The target is an LppP/LprE family lipoprotein from Mycobacteriaceae, or possibly one domain of it: MNRWFAATTAAALTGLSVIASPAAAAQNCGGPDEPAAIRFAFAQLPFEPLTGAKWDPTPVASNYDPCATLSTILVTVEGATGSSPVQALMFHHGEFVGTGTAKAHGFTSLDADASSDDTVVLTYKTPDESTVRYRWHDDRVVMLDPAPSAE

The starting design is a 93-residue minibinder: MIRTLEEREYEDERYRLILRILRNEDTGLRAAFLEIHKRSPGESEWSNILFYQALIGEDGRVTWRPEQPSAEVQAALDAHPEVMEDIEELAAR

Predicted starting complex, target first:
């Protein structure tokens, strides 16, 4: 339940632009565009003065959709190689709600075809290949499969 | 290189918070870093991994980033009000 859904339906905007839901062509559901969502999430991740590494704002992969119940943006560090850590940023209706795992994992990919409105499917190849379905349930992200083995 | 100077854990039925006081050994910068896990009542697995962090100045002043936590982070902090007191004490060392 987002307290932010003033006027709540896609129909019948009040004509006040306060909700930022102008005519049906603007299907952002009141959420930020992808670059803004990334900046907001990065502000909440461990930052470079502590870690010595900067997060690269160019996504590795993304199905970000501010209208989706759950969507993700995969990011890695600047200068990354294929083995570099990848972190999954999770969003509920465009609001950052945390990462997929506490630590970033190498060789993380998004299975967009298996993902849906409320479910993000990630594949991890460290140390063995595993697939984890992340689903939005009530007020949080739930792992429907065992956490990746390097946890 | 990042060194953990202190680590504390706080847990109830819904939240698990891990506080670390960190120092970048190359710069001397200190930080308070909270790792926050959430679960539904009755479940055993933790999910939702959130972070909240602050820089600790040389004088021990704590500057949070972002200045205001998200509603979920605030709920976790409200459940464990001693965390903020512990951070102030540890920052002053």
């Amino acid at each position: 339940m987002n307290r932010w859904f003033a006027a709540t339906t896609a129909a019948a905007l009040t004509g006040l632009s306060v909700i930022a839901s102008p005519a049906a062509a603007a299907q952002n559901c009141g959420g930020p565009d992808e670059p803004a969502a990334i900046r907001f999430a990065f502000a909440q991740l461990p930052f470079e003065p502590l870690t010595g590494a900067k997060w690269d704002p160019t996504p590795v992969a993304s199905n970000y959709d501010p209208c989706a119940t759950l969507s993700t943006i995969l990011v890695t560090v600047e200068g990354a190689t294929g083995s570099s850590p990848v972190q999954a940023l999770m969003f509920h209706h465009g609001e950052f709600v945390g990462t997929g795992t506490a630590k970033a994992h190498g060789f993380t990919s998004l299975d967009a075809d298996a993902s849906s409105d409320d479910t993000v499917v990630l594949t991890y190849k460290t140390p063995d290949e595993s697939t984890v379905r992340y689903r939005w349930h009530d007020d949080r992200v739930v792992m429907l499969d065992p956490a990746p083995s390097a946890e | 290189m990042i060194r953990t100077l202190e680590e504390r854990e706080y847990e109830d039925e819904r939240y698990r918070l891990i506080l670390r006081i960190l120092r970048n050994e190359d710069t001397g910068l200190r930080a308070a870093f909270l790792e926050i896990h959430k679960r539904s009542p009755g479940e055993s697995e933790w999910s939702n991994i959130l972070f909240y962090q602050a820089l600790i100045g040389e004088d021990g002043r704590v500057t949070w980033r972002p200045e205001q936590p998200s509603a979920e982070v605030q709920a976790a902090l409200d459940a464990h009000p001693e965390v903020m007191e512990d951070i102030e004490e540890l920052a002053a060392r």

The site has three parts. Target P46, F47, P49 and L50 form a nonpolar patch that meets the binder's strands. Target V97 through A102 lie against binder residues 49 to 51, and target D139 and R140 offer a charged edge. All structures and outcomes here come from computation, and none has been checked in the laboratory.

## Candidate 1: N48D/L55D/R65F

N48D/L55D/R65F is predicted to weaken binding. In the starting design, binder N48 lies against target R140 and hydrogen-bonds to the V141 backbone, binder L55 covers target F47, and binder R65 grazes target A43. The candidate cannot be placed reliably. Putting a carboxylate beside an aromatic ring is one plausible cost, though the swaps are not separated.

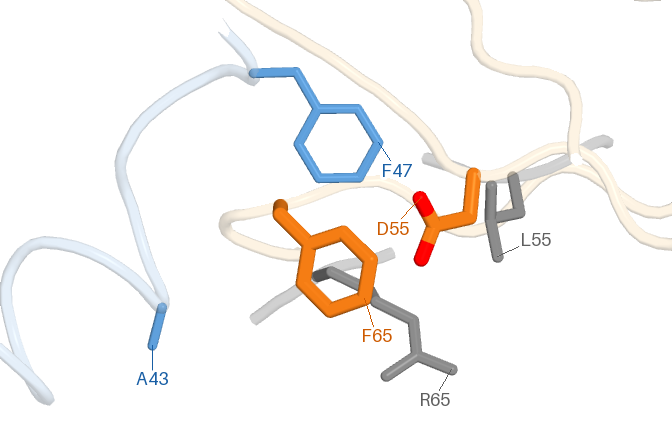
R65F and L55D are shown with target A43 and F47, with old side chains gray, new ones orange and target residues blue. Here and below, any dashes link polar atoms that lie close in one sampled model; the description keeps to bonds found in a majority of the models.

## Candidate 2: I2F/R14Y/L29I

With I2F/R14Y/L29I, computed binding goes down. Binder I2 and L29 originally touch target L50 and P49 respectively, while binder R14 forms a salt bridge with target D139. The new contacts are uncertain, but tyrosine cannot supply arginine's charge, and the other swaps reshape the nonpolar surface.

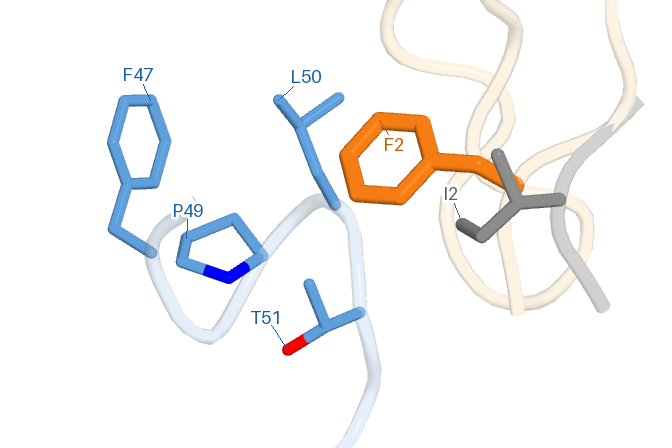
I2F is overlaid on the earlier pose beside target F47, P49, L50 and T51.

## Candidate 3: N48I

N48I underperforms in silico. Isoleucine lacks the amide with which this loop residue hydrogen-bonds to the backbone of target V141. That loss may matter here, although no dependable pose shows where the new side chain goes.

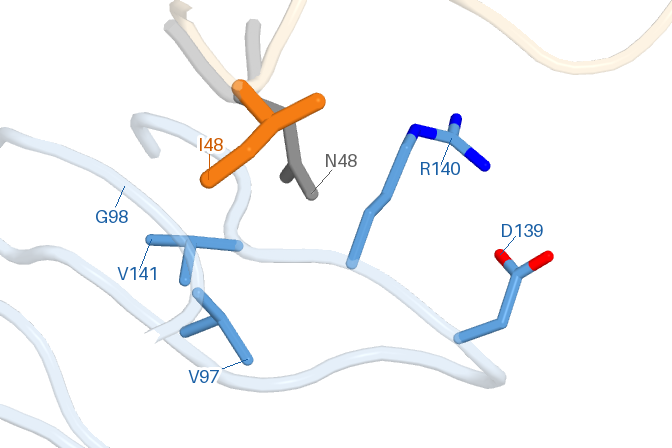
N48I appears with target V97, G98, D139, R140 and V141.

## Candidate 4: R61E

R61E is predicted to strengthen binding and enters the working design. Neither arginine nor glutamate at this position in the fifth strand keeps a lasting contact with the target, so the contacts do not explain the gain.

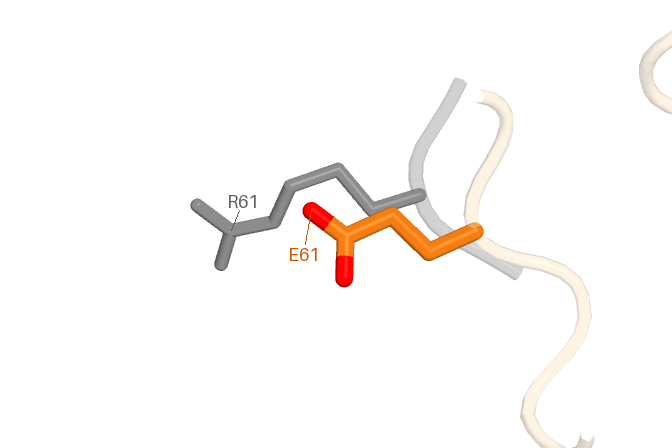
R61E is shown with no target residue near enough to draw.

## Candidate 5: N24L/F33I/Q53I

Computed binding falls sharply with N24L/F33I/Q53I. In the working design, binder N24 and Q53 hydrogen-bond to the target backbone at L50 and L45 respectively, and binder F33 rests on target P46. The candidate has no reliable placement. Losing both amides and an aromatic face probably loosens its hold on this patch.

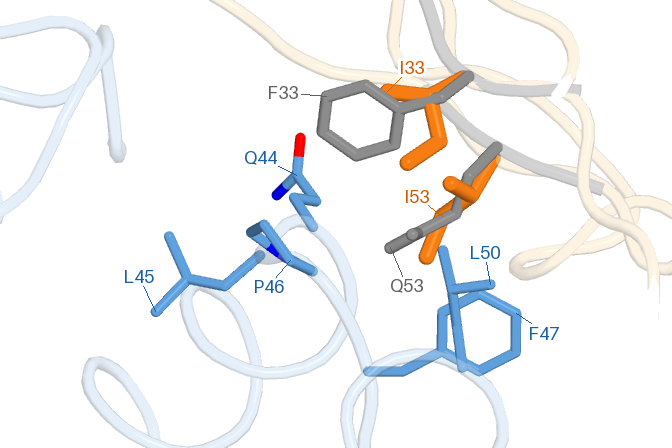
Q53I and F33I are overlaid on the earlier pose near target L45, P46 and F47.

## Candidate 6: L55E

L55E lowers computed binding. Glutamate still reaches from the fourth strand to target F47, as leucine does. The likely penalty is chemical, since a charged group loses some hydration beside a nonpolar ring and gains little in return.

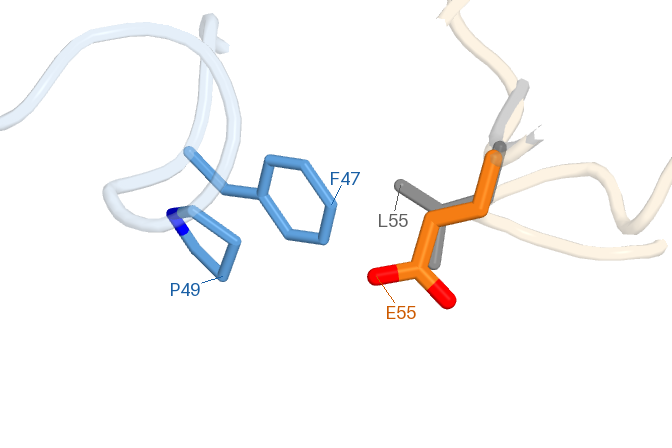
L55E is shown beside target F47 and P49.

## Candidate 7: R14E/L22G/L29Y

R14E/L22G/L29Y underperforms by a wide margin in silico. Binder R14 pairs with target D139, and binder L22 and L29 touch target L50 and P49. With the new pose unresolved, charge repulsion at 14, a cavity at 22 and crowding at 29 all remain possible causes.

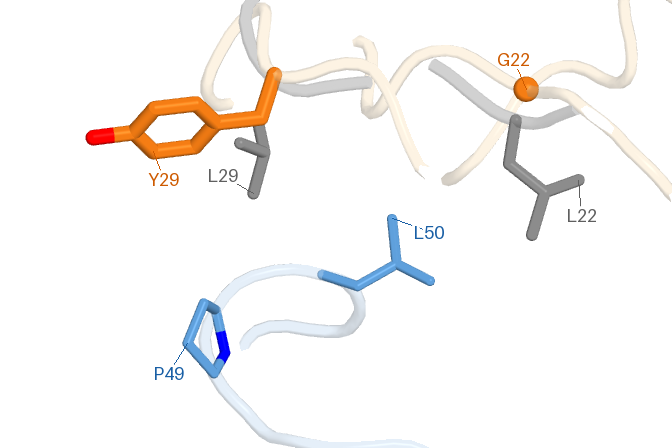
L29Y and L22G are superimposed on the earlier pose by target P49 and L50.

## Candidate 8: L29N

L29N is predicted to weaken binding greatly. Leucine on the third strand meets the ring of target P49. Asparagine is similar in size but polar, which suggests that this contact needs a hydrocarbon surface, though the candidate's own contacts are uncertain.

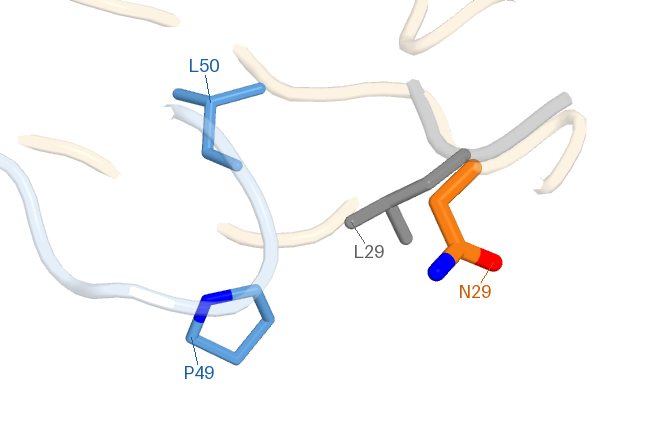
L29N appears next to target P49 and L50.

## Candidate 9: A31I/F51Y/Q53K

A31I/F51Y/Q53K sends computed binding steeply down. Binder A31 fits against target L50, binder F51 against target L45, T99 and A102, and binder Q53 bonds to the target L45 backbone. No trustworthy pose emerges. Extra bulk, a buried hydroxyl or an amide traded for a charge could each be responsible.

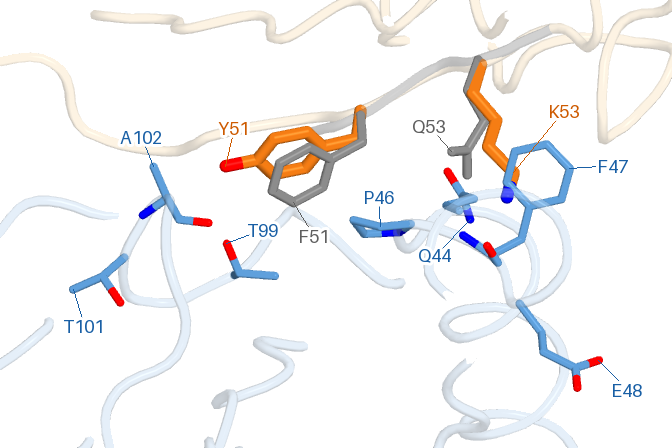
F51Y and Q53K are laid onto the earlier pose near target P46, F47, T99 and A102.

## Candidate 10: R14H

Computed binding drops with R14H. The shorter, mostly neutral histidine gives up the salt bridge to target D139 and finds no stable replacement. Binder K38 also loses its hydrogen bond to the D139 backbone, and binder F51 its contact with target A102, suggesting that arginine helps seat a wider region.

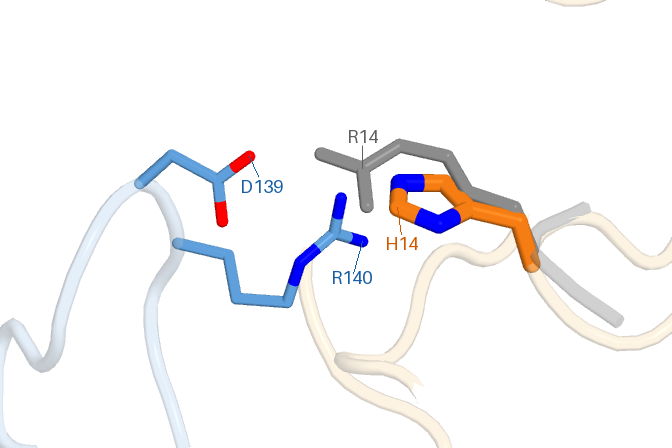
R14H is shown with target D139 and R140, the old binder overlaid on the new pose.

## Candidate 11: T27S/N48I/I49P

T27S/N48I/I49P far outperforms the working design in silico, and all three swaps are carried forward. Binder N48 hydrogen-bonds to the backbones of target V97 and V141. I48 instead nestles among target M90, G98, T99, Y134 and V141, a largely nonpolar pocket, and bonds to V141 through its own backbone. Binder P49 keeps its predecessor's main-chain bond to target T99 and contacts with T101 and A102, though another bond to T99 disappears. Binder position 27 has no persistent contact before or after.

Nearby, binder E43 gains a hydrogen bond to target H137 while approaching the like-charged D138, and the binder E45 backbone bonds to target R140. Binder S40 and S47 lose hydrogen bonds, and F51 leaves target L45. Since N48I alone underperforms, proline's rigid ring may shape the loop so that isoleucine can enter the pocket.

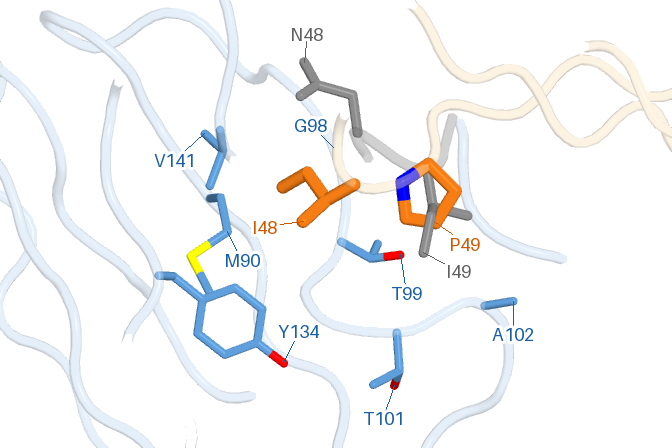
N48I and I49P are shown among target M90, T99, T101, A102, Y134 and V141.

## Candidate 12: K38P/E45P/W46F

K38P/E45P/W46F is predicted to weaken binding substantially. Binder P38 still touches target R140 but lacks lysine's hydrogen bond to the D139 backbone. Binder position 45 loses its bond to R140, and binder E43 its salt bridge. New contacts, including a backbone bond from binder F46 to target M143 and a salt bridge from binder E72 to R140, apparently do not compensate. The prolines may distort the third strand and adjoining loop.

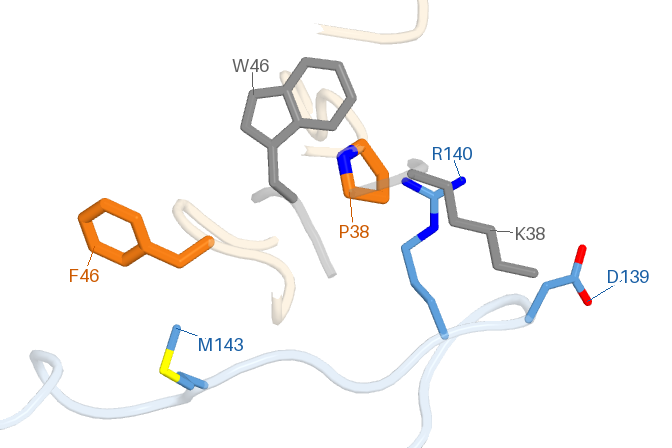
K38P and W46F appear with target D139, R140 and M143.

## Candidate 13: F33W/R39W/P49Y

With F33W/R39W/P49Y, computed binding goes far down. Binder W33 retains the contact with target P46, but W39 loses arginine's contact with target R140, and binder E43 releases target H137. Binder Y49 keeps proline's contacts and adds target G100. Lost loop rigidity may contribute, although no swap is isolated.

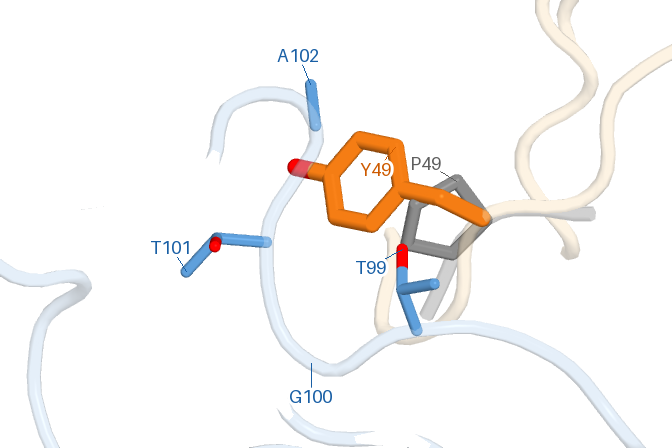
P49Y is shown against target T99, G100, T101 and A102.

## Candidate 14: P49I

P49I underperforms heavily in silico. Binder P49 rests on target T101 and A102, whereas restoring isoleucine leaves the complex poorly defined. This isolates proline as important when I48 is present. Isoleucine makes similar contacts in the starting design, so proline's advantage probably lies in backbone shape.

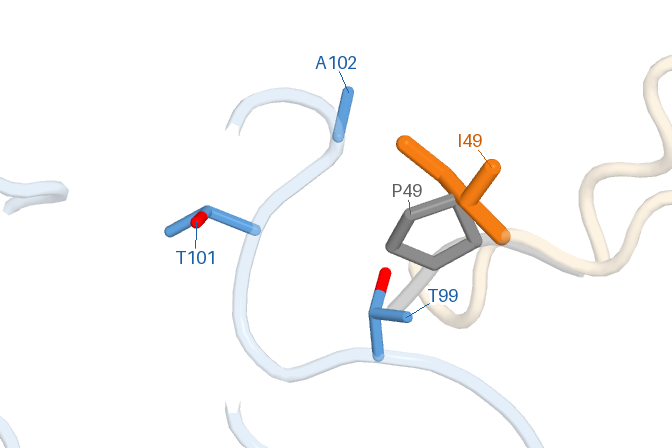
P49I appears beside target T99, T101 and A102.

## Candidate 15: I48R

A large fall in computed binding follows I48R. Binder I48 occupies the pocket lined by target M90, Y134 and V141. Arginine cannot be located with confidence, but its length and charge are likely a poor match for those walls.

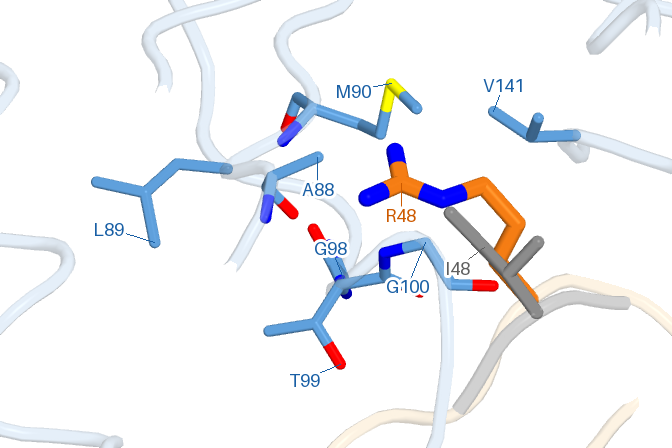
I48R is overlaid on the earlier pose among target M90, G98, T99 and V141.

## Candidate 16: L55I

L55I leaves computed binding essentially unchanged, and the working design keeps leucine. Isoleucine preserves the contact with target F47, while binder L29 gains one with target L50. Taken with L55E, this suggests that nonpolar character matters more here than branching.

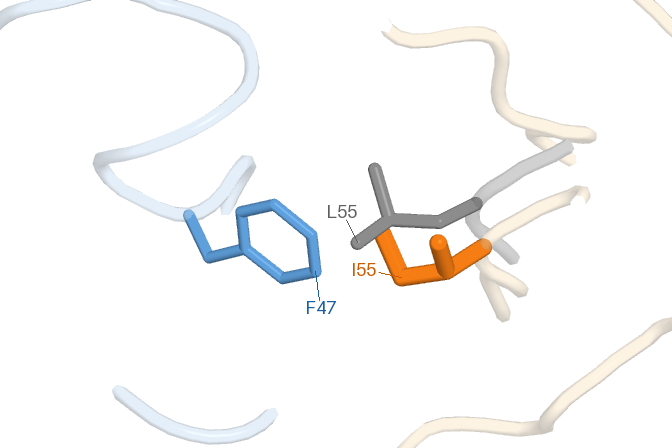
L55I is shown next to target F47.

## What the target favors

The best design is candidate 11, which carries T27S/N48I/I49P/R61E and is predicted to bind far better than the start: MIRTLEEREYEDERYRLILRILRNEDSGLRAAFLEIHKRSPGESEWSIPLFYQALIGEDGEVTWRPEQPSAEVQAALDAHPEVMEDIEELAAR

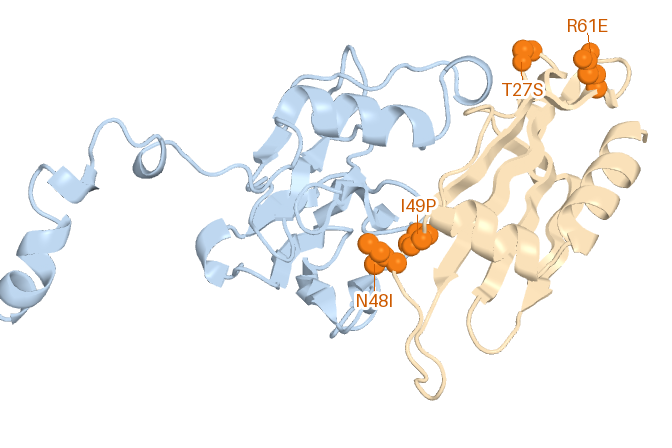
The final complex shows the target in pale blue and the binder in pale orange, with side chains changed from the start as orange spheres.

The predictions favor a nonpolar anchor at binder position 48, seated among target M90, Y134 and V141, together with proline at 49 and backbone bonds to target T99 and V141. The patch from target P46 to L50 is best served by nonpolar binder residues (I2, L22, L29, a small A31, an aromatic F33, and leucine or isoleucine at 55), with the N24 and Q53 amides bonding to the target backbone. Binder L50 and F51 cover the stretch from target F96 to A102. Several of these preferences rest only on modelled contacts or combined swaps.

At the charged edge, the predictions favor binder R14 and K38 facing target D139, and binder E43 facing target R140. They also prefer glutamate to arginine at binder position 61, for no visible reason. In the binder, they argue against arginine at 48, isoleucine at 48 without the neighboring proline, a polar side chain at 29, an acid at 55, loss of the positive charge at 14 and, more tentatively, prolines at 38 and 45.